Designing a nanobody against a Paraburkholderia peptidase S24-like protein

The target, a peptidase S24-like protein from Paraburkholderia: MSIQSRYAVAVHSDDMSPRMFKGESVIFDKDEVPRANADVVIALSAGGYLIRKLVSMNEESLQVYTYTPDTTAIMPRNAVAGVYPIVQRCFCSLAELLDQLGLPEVRNG

The starting nanobody, numbered sequentially along its chain: QVQLQESGGGLVQAGGSLRLSCAASGNISSFDYAGWYRQAPGKEREFVAAISRGGSTVYADSVKGRFTISRDNAKNTVYLQMNSLKPEDTAVYYCASNFGIYWGQGTQVTVSS

Structure prediction before any mutation:
């Protein structure tokens, strides 16, 4: 049985700054359920991903937050393929993180 | 920082069509996802459609098959073609970037029976 549940992606926007900055990387876990107010990777049904603070979610929508701009937004559930908690932040590039972990680069978007 | 300007709203009879446009200017680095929300009187703002820079789309169930979102990346403009309009489509339609981080001022669509 595969135990690979953790994946790394780049932070490709400053909308979560100063908490996270463009060019850094994060690790998220597909097998964990995010808690309220967790930092999350949101996989989009149309492809790609967003990094947000998850304020709440229900069967119809997600309420999400960015720091820059400091705002809350609502995303419909059908735009979302998955919501995964960030379990580790790396203050380094994705290439550097994957090199340290011995993993090939994975690009999304 | 991105400025969004809607146009194309108006009055139309049920069964008719309208095409909305949303032009983006300013700091367009946050325009990877563009879309439309709408708000009818006395109701909460609801999602209508979104499109990625690459052209992939998502629609609210209530408009799927009737509305088509598209974009012209060279003009930083997003379009909403609305066909088979119904009175329940009456609302102010808002252009939004990145699922509601930045908003336009809105354009009124009124569908008469």
């Amino acid at each position: 049985m595969s135990i690979q549940s953790r994946y790394a992606v780049a932070v490709h926007s400053d909308d979560m700054s100063p908490r996270m900055f463009k060019g850094e990387s994060v690790i998220f876990d597909k097998d964990e359920v995010p808690r309220a107010n967790a930092d999350v990777v949101i996989a989009l049904s149309a492809g790609g991903y967003l990094i947000r603070k998850l304020v709440s979610m229900n069967e119809e929508s997600l309420q999400v937050y960015t720091y820059t701009p400091d705002t809350t937004a609502i995303m419909p559930r059908n735009a979302v393929a998955g919501v995964y908690p960030i379990v580790q932040r790396c203050f380094c590039s994705l290439a550097e993180l994957l090199d340290q972990l011995g993993l090939p680069e994975v690009r999304n978007g | 920082q991105v400025q969004l300007q809607e146009s194309g709203g108006g009055l139309v009879q049920a069964g008719g069509s309208l095409r909305l446009s949303c032009a983006a200017s300013g700091n367009i680095s946050s325009f990877d996802y563009a879309g439309w929300y709408r708000q009818a009187p006395g109701k909460e703002r609801e999602f209508v459609a979104a499109i990625s820079r690459g052209g992939s789309t998502v629609y609210a169930d209530s408009v799927k098959g009737r509305f088509t979102i598209s974009r012209d990346n060279a003009k930083n403009t997003v379009y909403l073609q609305m066909n088979s309009l119904k009175p329940e489509d009456t609302a102010v339609y808002y252009c939004a970037s990145n699922f509601g981080i930045y908003w336009g001022q809105g354009t009124q669509v009124t569908v008469s029976s």

All structures and binding effects described here were predicted by computer, not measured in a laboratory.

The first trial changed valine 58 to asparagine in the binder's CDR2, where the valine rested against target Asn78 and Ala79. The variant came out far behind in the prediction, with no reliable binding pose. Losing the valine's packing on this short helix may have unsettled the starting arrangement.

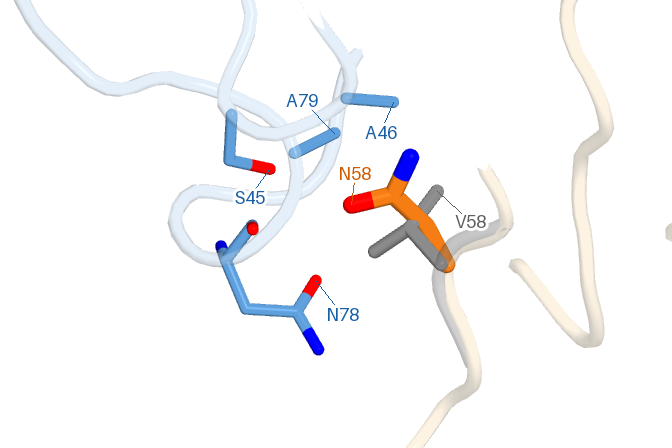
Valine 58 to asparagine, overlaid on the parent's pose near target Asn78 and Ala79, with the old side chain gray, the new one orange and target residues blue. In every panel, a dashed line is a polar contact in that particular model; the text goes by what most predictions agree on, which may be fewer bonds.

Trial 2 changed valine 58 to tyrosine along with its neighbor, tyrosine 59 to histidine. Both originally touched target Asn78, Tyr59 through a backbone hydrogen bond. The pair was predicted to be harmless but no improvement, so the parent stayed. Tyr58 packed on target Ala46 and Ala79, while His59 kept the bond, plausibly because a backbone bond depends little on the side chain.

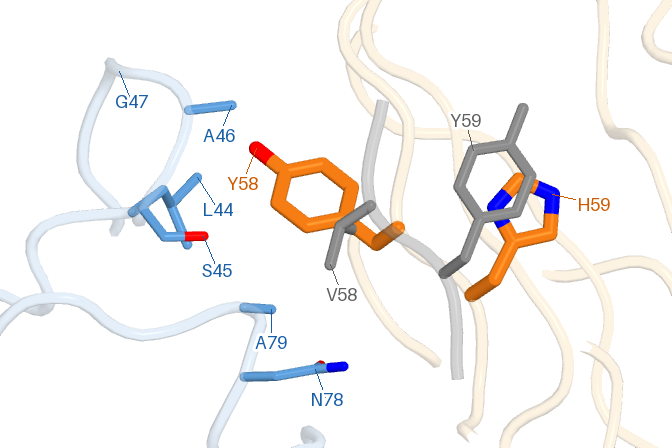
Valine 58 to tyrosine and tyrosine 59 to histidine, with target Ala46, Asn78 and Ala79.

Trial 3 combined threonine 57 to serine with valine 58 to serine. Of these CDR2 residues, only the valine had steady contacts, with target Asn78 and Ala79. This design ranked far lower and had no dependable pose. Lost packing could be responsible, though either substitution might have contributed.

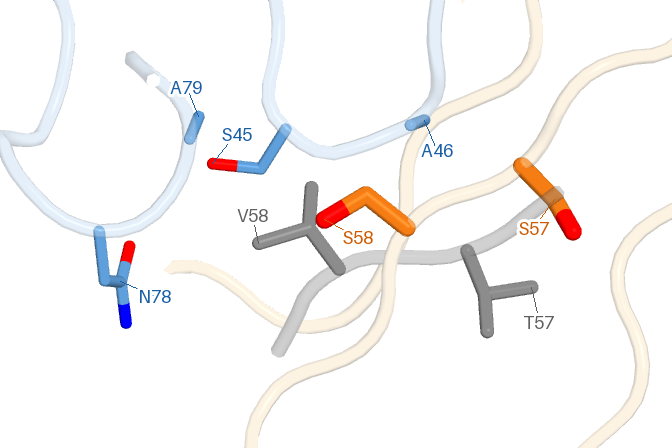
Threonine 57 to serine and valine 58 to serine, near target Asn78 and Ala79.

Trial 4 took serine 56 to tyrosine, at a CDR2 position touching target Ala46. The result was inferior by the score. The ring reached target Ser45 as well as Ala46, but binder Tyr33 lost its hydrogen bond to the target's Gly47 backbone, and Val58 and Tyr59 let go of target Asn78. The added bulk probably displaced its neighbors.

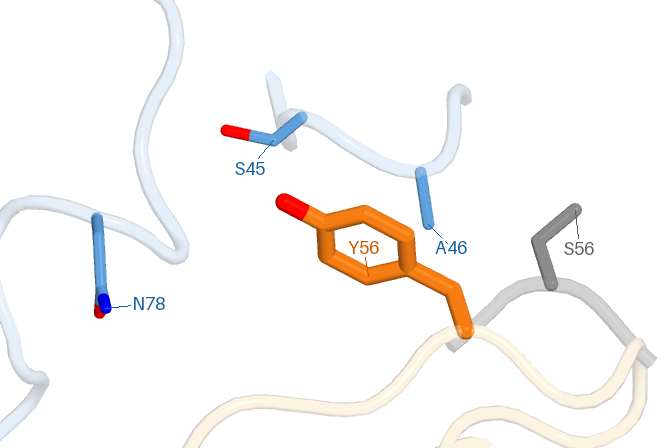
Serine 56 to tyrosine, with target Ser45, Ala46 and Asn78.

Trial 5 paired serine 56 to phenylalanine with phenylalanine 99 to isoleucine. The serine touched target Ala46, and Phe99, in CDR3, lay against target Met75 and Ala79. Together they were predicted to be very harmful, and no convincing complex emerged. Crowding at 56 and loss of the flat ring at 99 were both possible causes.

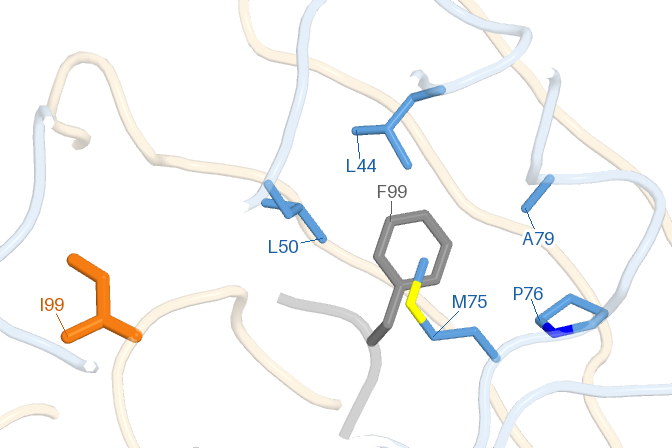
Phenylalanine 99 to isoleucine, overlaid on the parent's pose near target Met75 and Ala79.

Trial 6 turned to CDR1 with tyrosine 33 to arginine. The tyrosine packed on target Leu44 and Ala46 and hydrogen-bonded to the Gly47 backbone. The variant ranked far lower, its placement left uncertain. A flexible, charged side chain was presumably a poor replacement for a ring on this nonpolar patch.

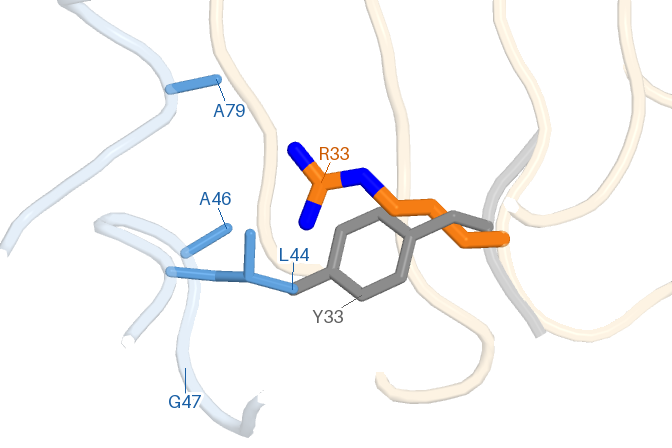
Tyrosine 33 to arginine, overlaid on the parent's pose near target Leu44, Ala46 and Gly47.

Trial 7 changed isoleucine 101 to aspartate in CDR3, where the isoleucine leaned on target Pro69 and Thr71. It came out far ahead in the prediction and became the parent. The pose shifted, and Asp101 formed a salt bridge with target Arg52, although it also sat near the like-charged Asp15. Binder Asp32 gained packing on target Leu44, and framework Tyr37 on Ala73 and Ile74, while the bond to Gly47 and some CDR2 contacts disappeared. A polar partner for Arg52 likely favored this new seating.

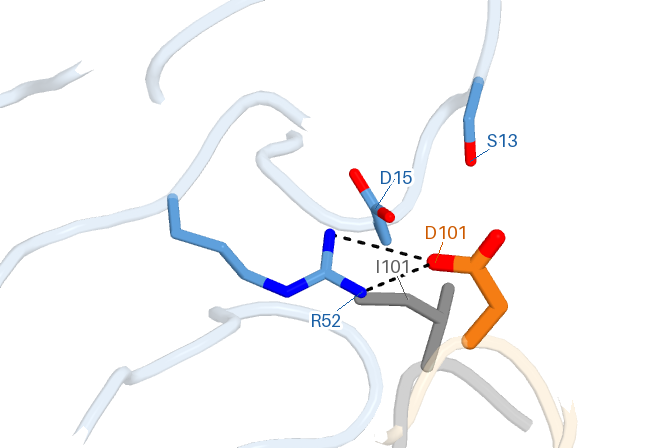
Isoleucine 101 to aspartate, with the old binder overlaid on the new pose beside target Ser13, Asp15 and Arg52.

Trial 8 changed tyrosine 33 to glycine, removing a binder side chain that still covered target Leu44 and Ala46. The design was far inferior by the score and found no trustworthy pose. As with arginine, the likely cost was the ring's packing.

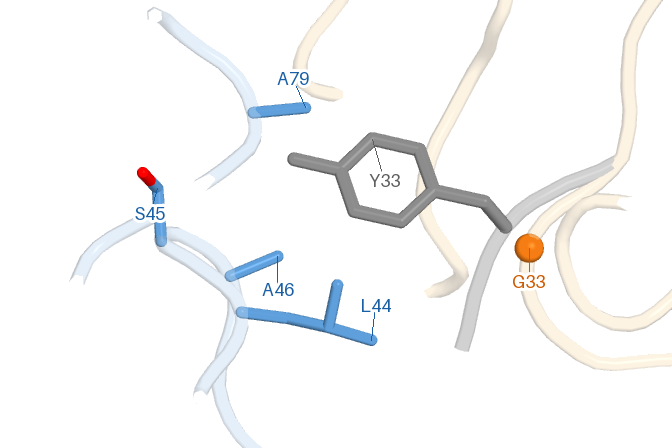
Tyrosine 33 to glycine, overlaid on the parent's pose near target Leu44 and Ala46.

In trial 9 the substitution was phenylalanine 99 to asparagine. The binder's ring now touched target Met75, Pro76 and Ala79. The variant fell far behind in the prediction, without a settled binding mode. A small amide probably could not fill this hydrophobic site.

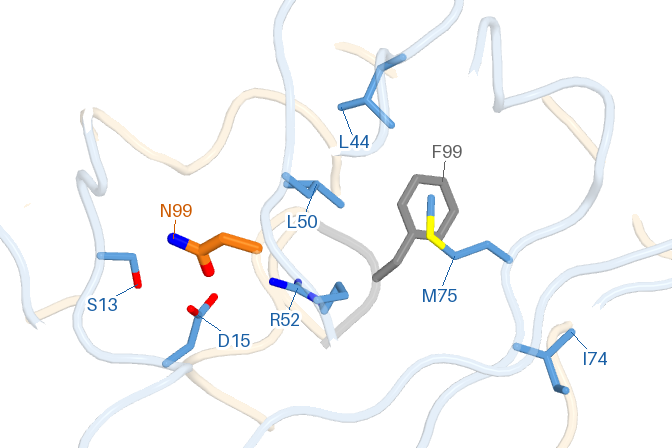
Phenylalanine 99 to asparagine, overlaid on the parent's pose near target Leu44, Leu50 and Met75.

Trial 10 made two CDR3 substitutions, asparagine 98 to lysine and aspartate 101 to asparagine. Asn98 packed on target Leu50 and made a backbone hydrogen bond to Arg52, the salt-bridge partner of Asp101. The pair ranked far lower. Lys98 formed its own salt bridge with target Asp15, Asn101 moved to Pro69, and the pose shifted, trading the packing gained in trial 7 for several starting contacts. The new bridge apparently could not make up for leaving Arg52.

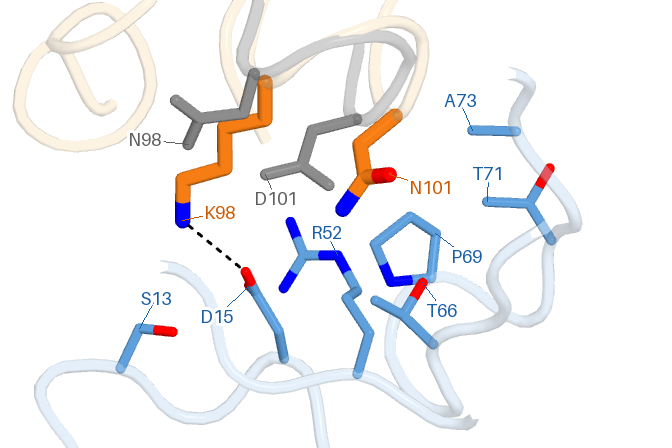
Asparagine 98 to lysine and aspartate 101 to asparagine, with the old binder overlaid on the new pose near target Asp15, Arg52 and Pro69.

Trial 11 changed serine 52 to aspartate in the binder's CDR2, where the serine only grazed target Ala46. This was predicted to be very harmful. The aspartate packed on Ala46, so the contacts alone did not explain the drop, though holding a charge against a nonpolar surface may have been costly.

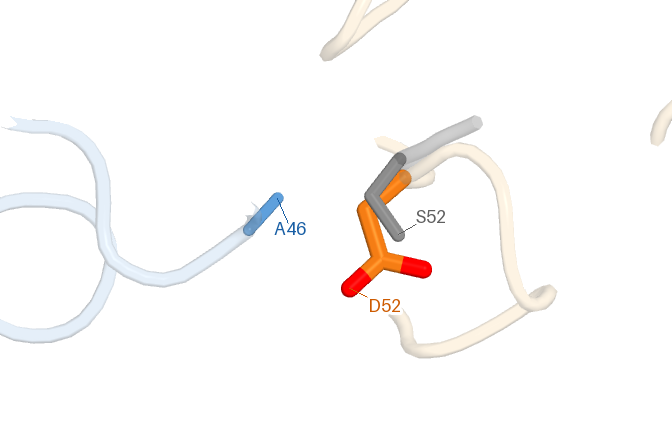
Serine 52 to aspartate, beside target Ala46.

Trial 12 joined aspartate 32 to serine with phenylalanine 99 to tyrosine. Binder Asp32 touched target Leu44, and Phe99 sat on Met75, Pro76 and Ala79. The variant ranked about level, and the parent was kept. Ser32 made no lasting contact, but Tyr99 packed on target Leu44, Leu50, Met75 and Ala79. Other contacts came and went, and keeping an aromatic ring at 99 probably preserved the fit.

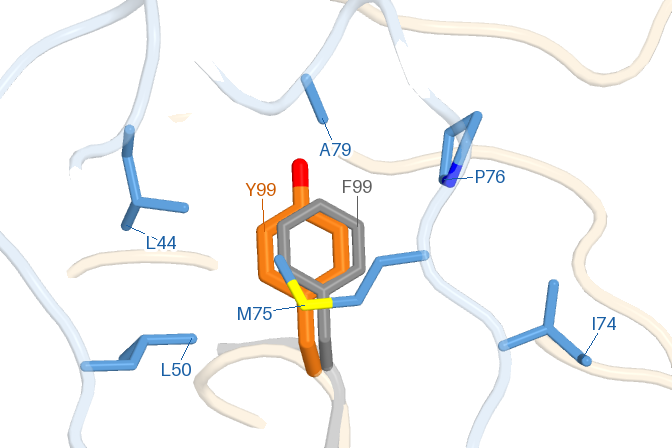
Phenylalanine 99 to tyrosine, among target Leu44, Leu50, Met75 and Ala79.

Trial 13 combined serine 30 to alanine with asparagine 98 to aspartate. Ser30, in CDR1, had no regular partner, while Asn98 touched target Leu50 and bonded through its backbone to Arg52. The design was superior by the score, and both substitutions were carried forward. Ala30 stayed clear of the target, and Asp98 kept the old contacts. Binder Phe99 gained Leu50, and Asp101 exchanged its salt bridge for a hydrogen bond to target Ser13 and contact with Asp15. Negative charge at 98 may have suited nearby Arg52, but neither substitution was tested alone.

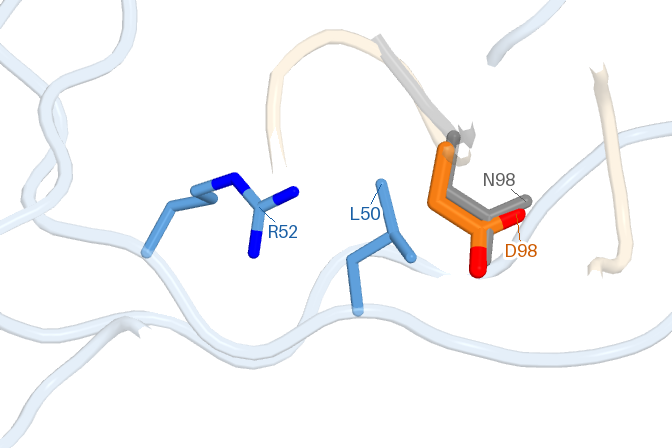
Asparagine 98 to aspartate, with target Leu50 and Arg52.

Trial 14 changed aspartate 101 to serine. The binder's aspartate was bonded to target Ser13 but pressed against the similarly charged Asp15. The substitution was predicted to be helpful and gave a new parent. Ser101 hydrogen-bonded to both Asp15 and Arg52 of the target. A hydroxyl can donate and accept hydrogen bonds, so it likely satisfied both partners while removing the repulsion.

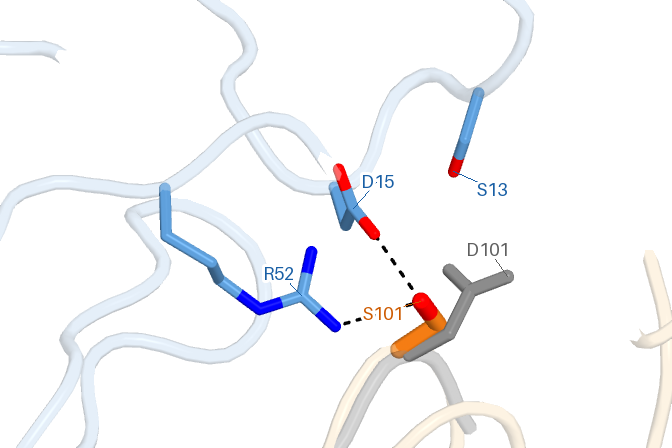
Aspartate 101 to serine, with target Ser13, Asp15 and Arg52.

Trial 15 tried valine 58 to serine by itself, with the binder's valine now lying on target Pro76 and Asn78. It came out roughly even in the prediction and was not adopted. Ser58 hydrogen-bonded to Asn78, perhaps offsetting the lost packing. The contrast with trial 3 could reflect either the different parent or the unchanged Thr57.

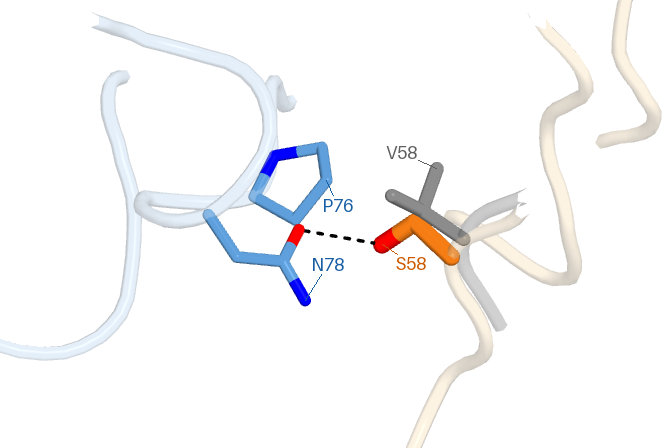
Valine 58 to serine, with target Pro76 and Asn78.

Trial 16 changed aspartate 98 to phenylalanine, where the binder met target Leu50 and made its backbone bond to Arg52. The variant was far inferior by the score. The ring kept both contacts and added target Leu44, which binder Asp32 lost. Extra packing seemingly did not compensate for putting a bulky, uncharged group near Arg52.

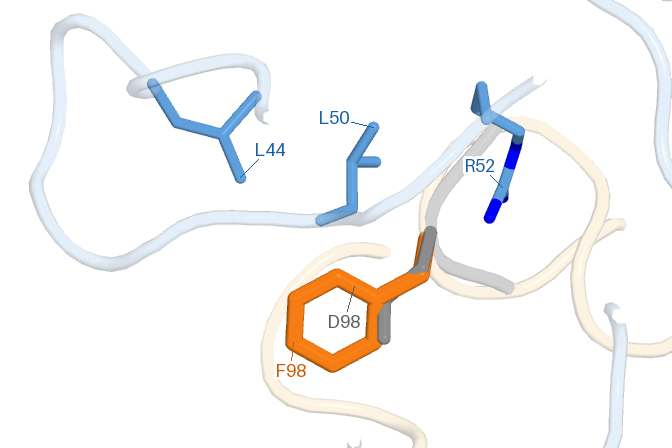
Aspartate 98 to phenylalanine, with target Leu44, Leu50 and Arg52.

Trial 17 took phenylalanine 99 to aspartate, replacing a binder ring nestled among target Leu50, Met75, Pro76 and Ala79. It ranked far lower, and no credible pose was found. A carboxylate would lose the ring's packing and be costly to bury among these side chains.

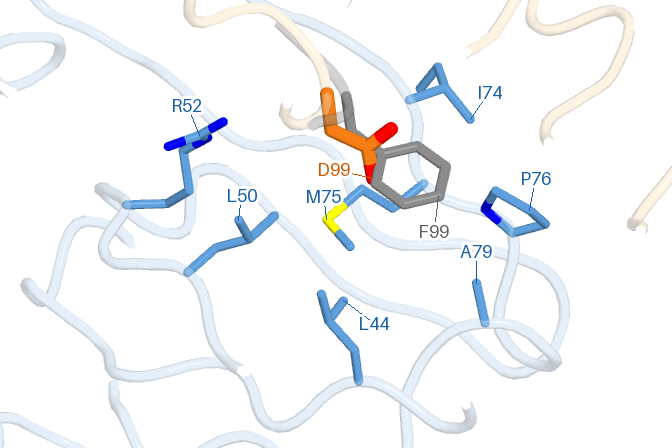
Phenylalanine 99 to aspartate, overlaid on the parent's pose near target Leu50, Met75, Pro76 and Ala79.

Trial 18 changed glycine 100 to threonine in CDR3, where the glycine just brushed target Arg52, Thr66 and Pro69. The design came out far behind in the prediction. Thr100 hydrogen-bonded to Arg52 and packed on Ala73, but binder Trp103 lost target Pro69. The loop may have needed glycine's small size or backbone freedom.

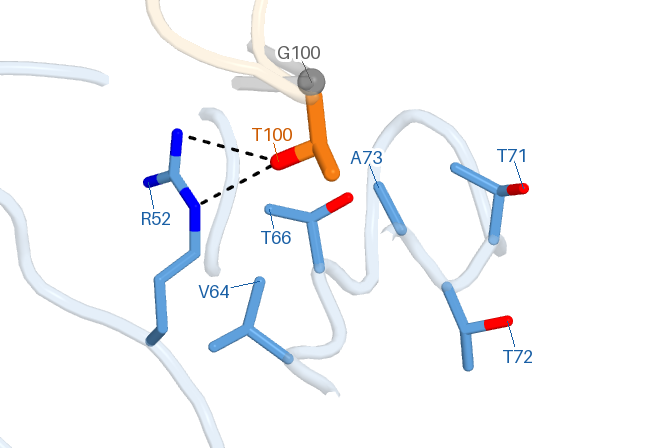
Glycine 100 to threonine, with target Arg52, Thr66 and Ala73.

The best design was the one from trial 14, which ranked far above the start and had a confidently predicted interface. It differed by serine 30 to alanine, asparagine 98 to aspartate and isoleucine 101 to serine.

Its sequence: QVQLQESGGGLVQAGGSLRLSCAASGNISAFDYAGWYRQAPGKEREFVAAISRGGSTVYADSVKGRFTISRDNAKNTVYLQMNSLKPEDTAVYYCASDFGSYWGQGTQVTVSS

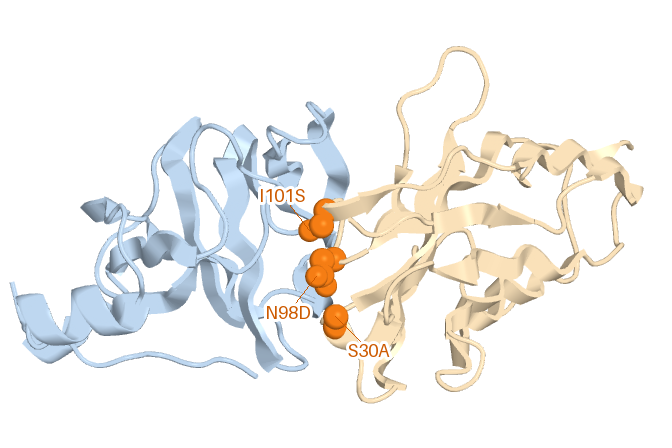
The final complex, with the target pale blue, the binder pale orange and the side chains that differ from the start as orange spheres.

The predictions favored aromatic rings on the target's nonpolar surface: binder Tyr33 on Leu44 and Ala46, and Phe99, or possibly tyrosine, among Leu50, Met75, Pro76 and Ala79. They favored a small polar residue at binder 101, with serine best linking target Asp15 and Arg52, together with aspartate or asparagine at 98 and glycine at 100. Framework residues Tyr37, Arg45, Phe47 and Trp103, never varied, met the target's stretch from Pro69 to Pro76, while binder position 58 tolerated serine in the improved design.

The predictions argued against losing the rings at binder positions 33 and 99, adding bulk at 56, 98 or 100, and placing aspartate at 52 against target Ala46. Several variants made new contacts and still ranked lower, so what appeared to matter was matching the local chemistry without disturbing the neighbors.